Designing a minibinder against a Streptomyces phosphopantetheinyl transferase

Our target was a Streptomyces protein of the 4'-phosphopantetheinyl transferase family, whose members activate carrier proteins using coenzyme A.

Target sequence: MMDPAPLSAWPLRIDGAMPQGFDHTCAVWLLDRRLDGGRAQELACRVLDVHERQRLGALRRDSDRRTYALAHVGLRMLLGGVLGAAPRDIVFGRDACPECGGPHGRPAVADAPVHFSLSHSEGYAMIALARTPVGVDLERVPGRQVLEVIQALHPDETAELLAVPEALRPAEFTRVWTRKEAYLKGLGSGLGRSPALDYVGAGHPDGPPAQVPAWRLAEVSAPQGYCAALATMEGEGGA

Starting binder, 78 residues: MNEELREAFEELHEIYGGGISRRGAEIRVLQRLEGEEVTRETVREKIDELRDEAETDTEEDIIDAVADIMFDYLDEND

Predicted complex (target, then binder):
Amino acid sequence: MMDPAPLSAWPLRIDGAMPQGFDHTCAVWLLDRRLDGGRAQELACRVLDVHERQRLGALRRDSDRRTYALAHVGLRMLLGGVLGAAPRDIVFGRDACPECGGPHGRPAVADAPVHFSLSHSEGYAMIALARTPVGVDLERVPGRQVLEVIQALHPDETAELLAVPEALRPAEFTRVWTRKEAYLKGLGSGLGRSPALDYVGAGHPDGPPAQVPAWRLAEVSAPQGYCAALATMEGEGGA
Amino acid sequence: MNEELREAFEELHEIYGGGISRRGAEIRVLQRLEGEEVTRETVREKIDELRDEAETDTEEDIIDAVADIMFDYLDEND
């Protein structure tokens, strides 16, 4: 049986036209460091806030600085178009953590009519916007065994991954990992919720369903050598 | 996980983003310390192991940042 088709991500250019407003339930964008990494880095001092510039300065490698700038300048440009605000004027905060109530939940823009999630890995960044809470994760498939990380997952996920032939295991692991991370990011629990607690699986149609009440998981099309996944909160939440 | 360590690792994730090599480094350090006394010496030992296993220069940088977090925590809680 064939897997369902992954969701497509729209390409985003940081100097391109941005959406004005947001009339979708959910949408995903992909940014490419090869296309915009240098430009994003040039814009960083005018677009990023002081905390983002401090984080950018902490990175030792120019490639990592370009990826950070790509992701965060891109997010601000996209949200600027959607919200009708200057990118540098957007103020990020945090929702309340669903586990403890503290101020370390999902990144958010106060009173904005959209939720967002940002992920970046190696040479790409991915941004999701949705009308309900959302998480997105984009990961490069590792070249080596990640056995200790596999063993930190839900026991059923660990068993399923260890049954996969070794040659295929890094890619299969990355499918499970991106789904797990997208879900945890969407929940907003941060590092406080163990990756062993929830079963999400690899998302194959003939496999066990994810145990993610009130959430929907989907694969997102990603560049060769990467996996990406999206988690969106279902329900009757406002628009 | 200790609150101070969690906050420090969350800041690291803001800098490098979430990722297998980034969040994975945290998981691997903590798992290799499980059942051990957490000291500067045991942390250094596990960090050295992870550095030897790193696939990329960026992964080495992440492992070094994890080490700095652990050492700062140990120094503050002496």

The target's site combined a basic flank, with Arg55, Arg60 and Arg61, an acidic stretch, with Glu139, Glu148 and Glu181, and hydrophobic surfaces at Leu59, Phe173, Trp177 and Leu191. Every structure and outcome here came from a computational model, so each is a plausible but untested prediction. Each mutant was compared with the parent sequence, meaning the best design up to that point.

1. Y16F/D61Y was predicted to destabilize the complex severely. In the binder's first helix, Phe16 still rested against target Leu59, as tyrosine had. In its fourth helix, Tyr61 exchanged salt bridges with target Arg60 and Arg61 for a hydrogen bond to the target's Ala58 backbone. Losing a negative charge beside those arginines probably hurt, although the swaps were not separated.

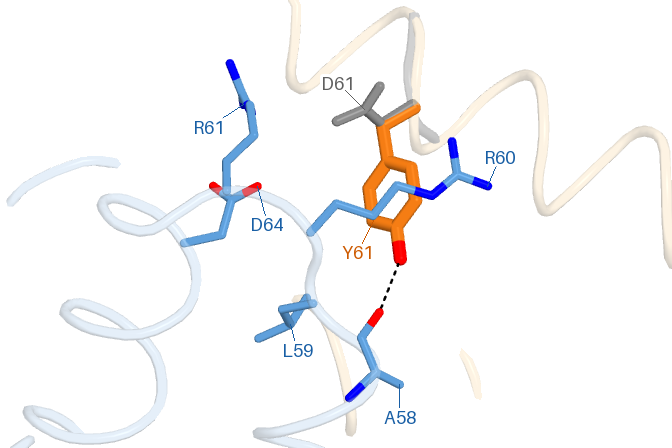
D61Y with target Ala58, Arg60, Arg61 and Asp64, showing the old side chain in gray, the new in orange and the target in blue. Only one of the repeated predictions is pictured each time, with dashes for its possible hydrogen bonds; the text counts only contacts that most of the models share.

2. R23K/E55I/D61R ranked far worse. The model could not place this mutant reliably, leaving only the old contacts to reason from. Binder Arg23, in the second helix, had paired with target Glu181, and binder Glu55, in a loop, with target Arg144. Position 61 would now bring a positive charge toward the target's arginines, a likely clash.

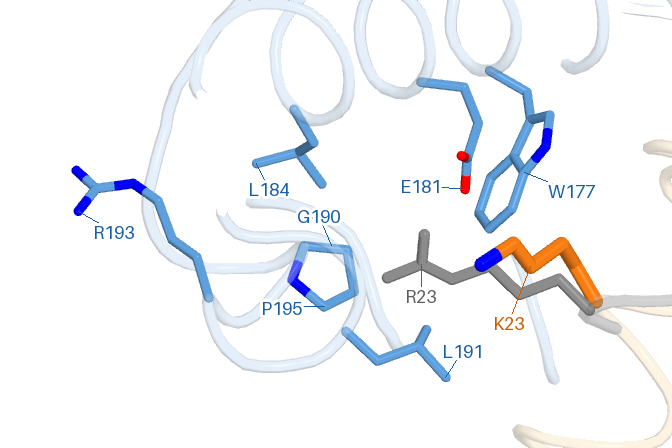
R23K beside target Trp177, Glu181 and Leu191.

3. G17E/G24F/T58D was expected to be a much weaker binder, again without a trustworthy structure. Binder Gly17 and Gly24 had grazed target His120 and Val149, so larger residues may have lacked room. Binder Thr58 had hydrogen-bonded to target Asp64, which an aspartate might repel. We kept the starting design.

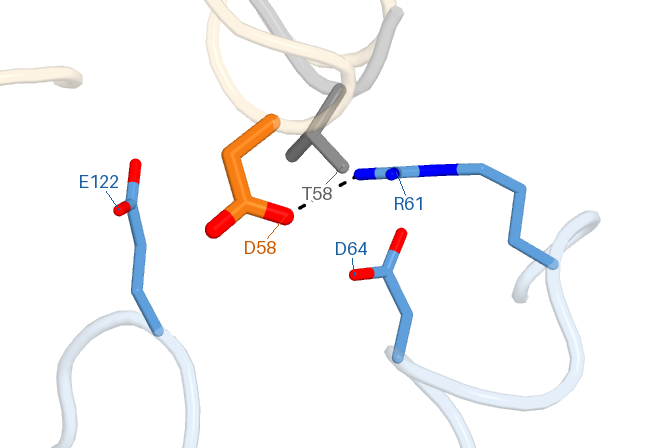
T58D near target Arg61, Asp64 and Glu122.

4. H13F/I27V was predicted to boost binding. Binder His13 had lacked a consistent partner, whereas Phe13 settled against target Leu191, as did binder Met1 and Glu26. Binder Ile27 had lain against target Val149, Ala152 and Trp177; the shorter valine only brushed Ala152. Better hydrophobic cover for target Leu191 seemed the likelier benefit, but neither swap was tested alone. This mutant became the parent sequence.

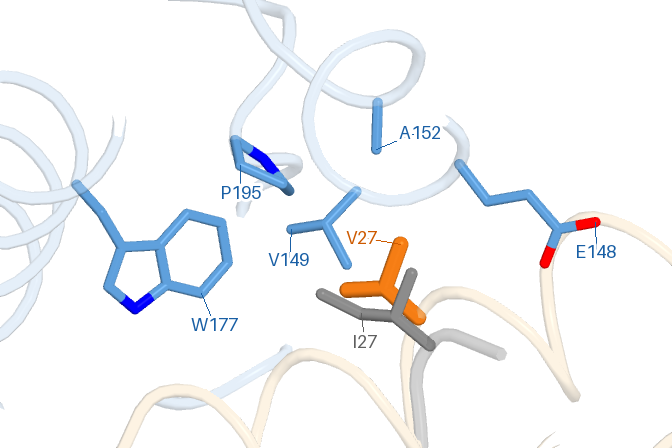
I27V among target Val149, Ala152 and Trp177.

5. E10Y/G19N/T58L was predicted to be very damaging. Binder Tyr10 lost the glutamate's hydrogen bond to the backbone of target Leu191, and binder Met1, Phe13 and Glu26 lost touch with that leucine. Binder Leu58 could not replace threonine's hydrogen bond to target Asp64, while Asn19 preserved its backbone bond to target Glu139. Separate anchors thus appeared to loosen together.

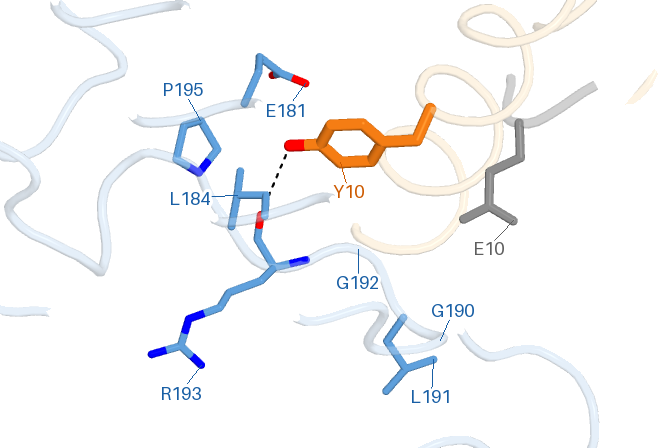
E10Y beside target Gly190, Leu191 and Gly192.

6. E11K/E59D ranked worse. Reversing the charge at binder position 11 removed a salt bridge to target Arg55. Shortening binder Glu59, in the fourth helix, reduced its salt bridge with target Arg140 to a glancing contact. Both the sign and the reach of these acids may have mattered.

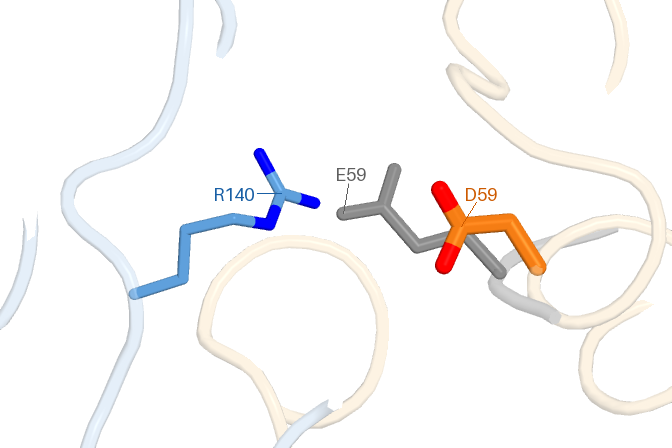
E59D next to target Arg140.

7. R23M/Q31R/R32H, all in the binder's second helix, was predicted to stabilize the complex. Met23 gave up arginine's salt bridge to target Glu181 and nestled against target Glu139, Phe173 and Trp177, a largely aromatic pocket that should suit a flexible, nonpolar chain. Binder Arg22 took over the bridge, while Ile20 shifted toward target Arg144. Binder Gln31 had skimmed target Ala152; Arg31 reached the target's Leu191 backbone with a hydrogen bond and leaned on its Pro195. Binder His32 lost the bridge to target Glu148. The credit could not be divided, and all three swaps joined the parent sequence.

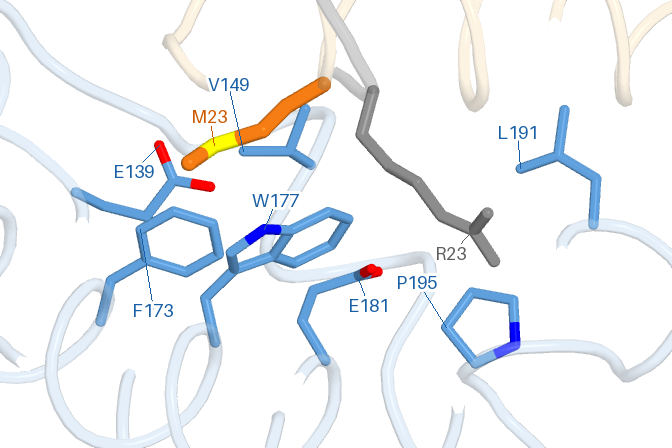
R23M with target Glu139, Phe173, Trp177 and Glu181.

8. I15M/L30K/A65D was expected to be a weaker binder. Binder Met15 added target Ala58 to isoleucine's partners, Arg55 and Leu59; binder Asp65 gained a salt bridge to target Arg60; and binder Lys30, like leucine, merely grazed target Leu191. However, binder Arg31 lost its hold on the target's Leu191 and Pro195, which perhaps outweighed the gains.

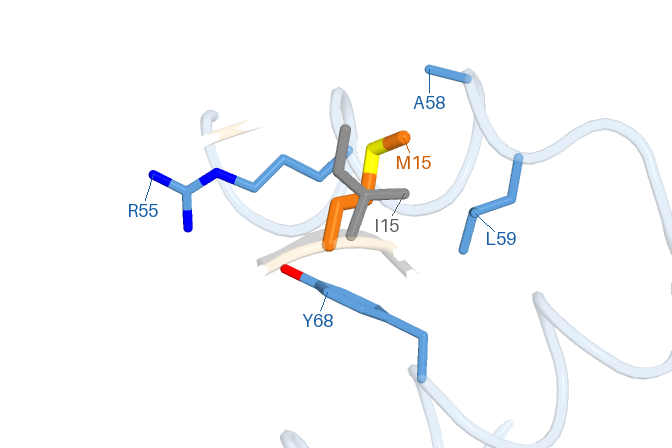
I15M against target Arg55, Ala58 and Leu59.

9. G17D/G19Y/A25Y was predicted to diminish binding. In the binder's glycine-rich loop, Asp17 came near the like-charged target Asp137, and Tyr19 lost glycine's backbone hydrogen bond to target Glu139. Binder Tyr25, like the alanine before it, found no lasting partner.

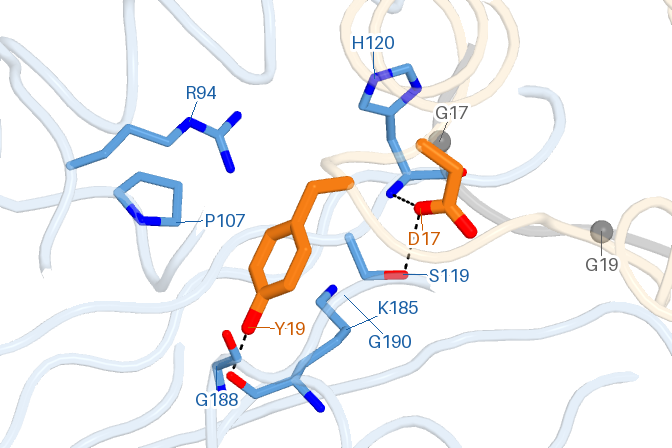
G17D and G19Y with target Arg94, His120 and Lys185, the old binder overlaid on the new pose.

10. G17D/G19Y also ranked worse than the parent sequence, so the loop swaps sufficed without A25Y. Binder Asp17 now met target His120 and paired with target Lys185, but remained near target Asp137. Binder Tyr19 lay against target Glu122, again without the backbone bond, and binder Arg31 lost its contacts. This loop probably needed glycine's small size or flexibility.

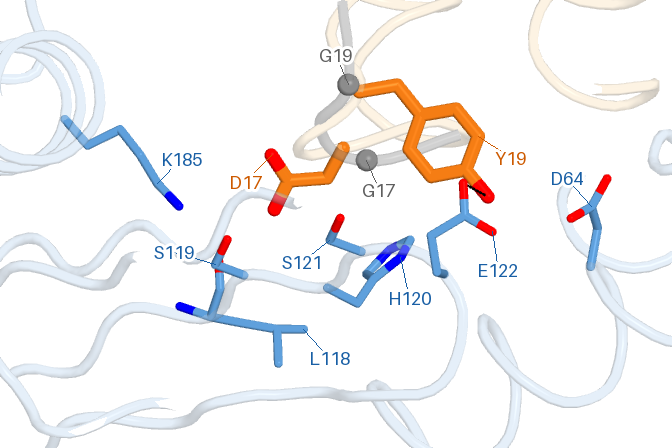
G17D and G19Y with target His120, Glu122 and Lys185.

11. E10Q/Y16V/R28E was predicted to diminish binding sharply. Binder Gln10 lost the hydrogen bond to target Leu191, suggesting that an amide was a poor substitute for the acid. Binder Val16 scarcely reached target Leu59, which tyrosine had covered. At binder position 28, a salt bridge with target Glu148 became an encounter between negative charges.

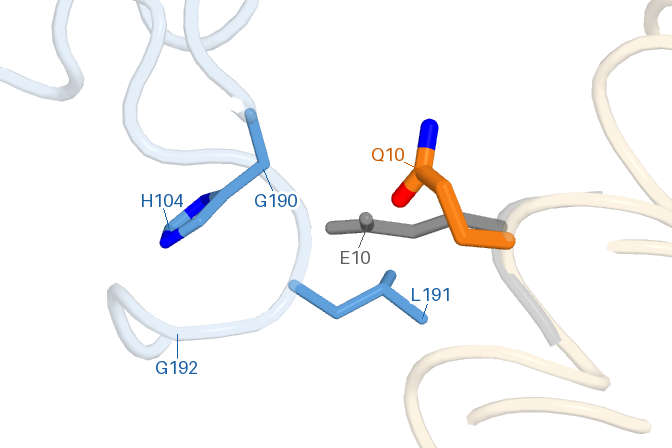
E10Q near target Gly190, Leu191 and Gly192.

12. F13Y/Y16W/G19A ranked far worse. Binder Tyr13 left target Leu191 and only brushed target Glu181 and Lys185, while binder Glu10 lost its hydrogen bond. Binder Trp16 still met target Leu59, and binder Ala19 kept its backbone bond while adding contact with target Trp177 and Glu181. The added hydroxyl may have disturbed the Leu191 patch, but the contacts did not clearly explain so large a drop.

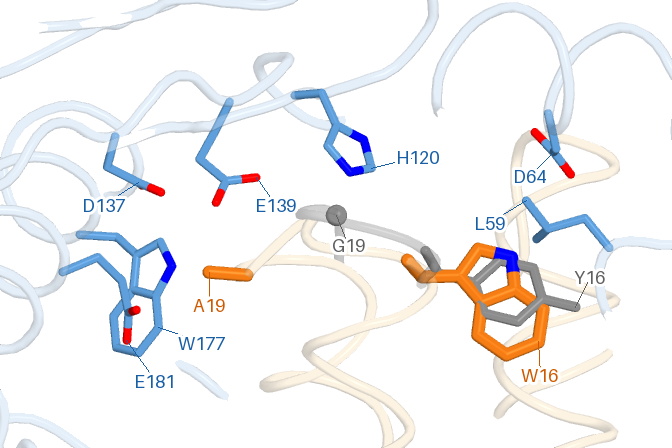
Y16W and G19A with target Leu59, Glu139, Trp177 and Glu181.

13. E14R/G17P/D57R was predicted to be highly damaging, and its placement was too uncertain to interpret. Binder Glu14 and Asp57 had formed salt bridges with target Arg55 and Arg61, respectively, so both new arginines risked repulsion. Proline could also have constrained the binder's loop.

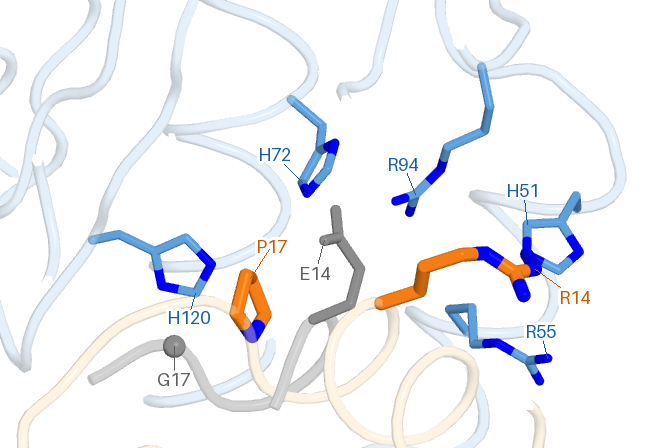
E14R and G17P with target Arg55, Arg94 and His120.

14. E11D/E14T/Y16S was expected to be a far weaker binder and gave no dependable arrangement either. These swaps shortened or removed the first helix's acids facing target Arg55 and took away the ring against target Leu59, plausibly undermining that whole flank.

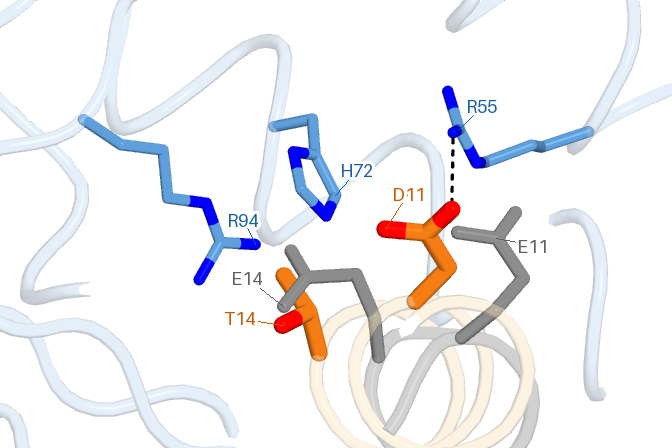
E11D and E14T with target Arg55, His72 and Arg94.

15. E14L/R22F/E55L was predicted to destabilize the complex. Binder Leu14 and Leu55 still touched target Arg55 and Arg144, respectively, but without salt bridges, and binder Phe22 lost arginine's pairing with target Glu181. The binder's Gly18 and Gly19 also lost their backbone bonds. Hydrophobic contact apparently could not make up for these polar interactions.

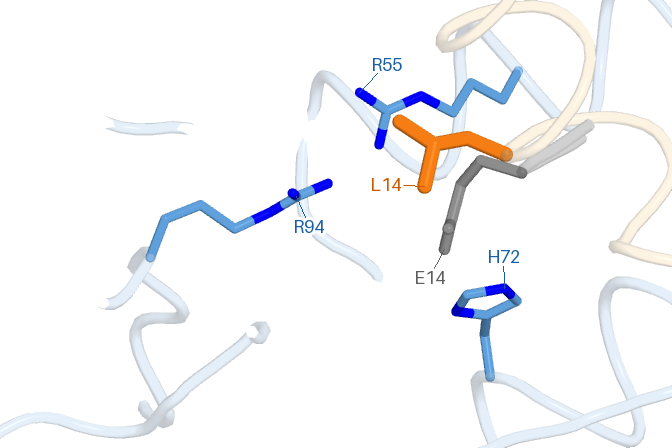
E14L with target Arg55, His72 and Arg94.

16. E14D/M23F ranked worse. The shorter binder Asp14 paired with target Arg94 instead of Arg55. Binder Phe23 made no steady contact where methionine had met target Glu139, Phe173 and Trp177, perhaps because a rigid ring fitted that pocket poorly.

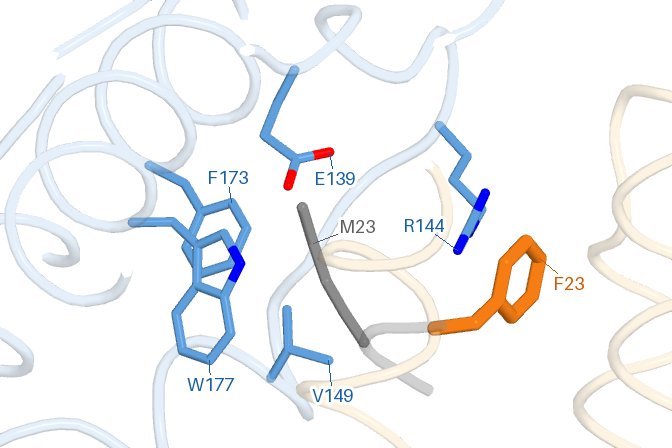
M23F near target Glu139, Phe173 and Trp177.

The best design overall was mutant 7, carrying H13F/I27V/R23M/Q31R/R32H. It ranked better than the start, and the model was confident of its interface.

Final sequence: MNEELREAFEELFEIYGGGISRMGAEVRVLRHLEGEEVTRETVREKIDELRDEAETDTEEDIIDAVADIMFDYLDEND

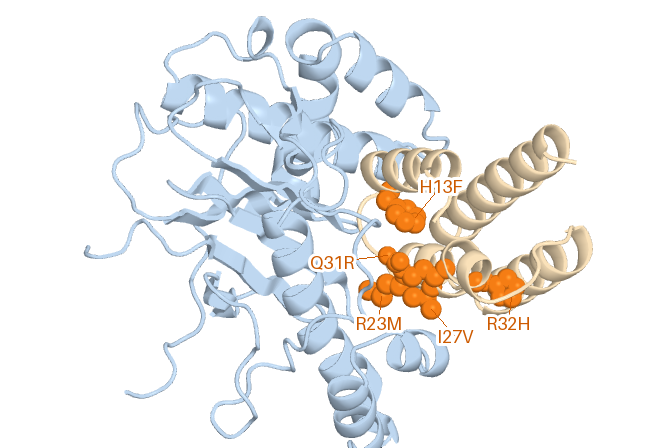
The final complex, with the target pale blue, the binder pale orange and the side chains changed from the start as orange spheres.

So what did this target want? Because swaps always came in groups, the preferences at single positions remained inferences. The predictions favored surrounding target Leu191 with binder Phe13 and with hydrogen bonds to its backbone from binder Glu10 and Arg31. They favored a flexible, nonpolar Met23 against target Phe173 and Trp177, a small hydrophobic Val27 against target Val149 and Ala152, and Ile15 and Tyr16 over target Leu59. They also favored keeping the binder's loop glycines, with Gly18 and Gly19 bonding through their backbones to target His120 and Glu139.

Around these, the predictions favored matched charges: binder Glu11 and Glu14 for target Arg55, binder Glu55 and Glu59 for target Arg144, binder Asp57 and Asp61 for the target's Arg60 and Arg61 patch, and binder Arg22 and Arg28 for target Glu181 and Glu148. Binder Thr58 supplied a hydrogen bond to target Asp64. The changes to avoid, on this computed evidence, were reversing, removing or shortening those charges, crowding the glycine loop, and adding peripheral contacts at the expense of the hold around target Leu191.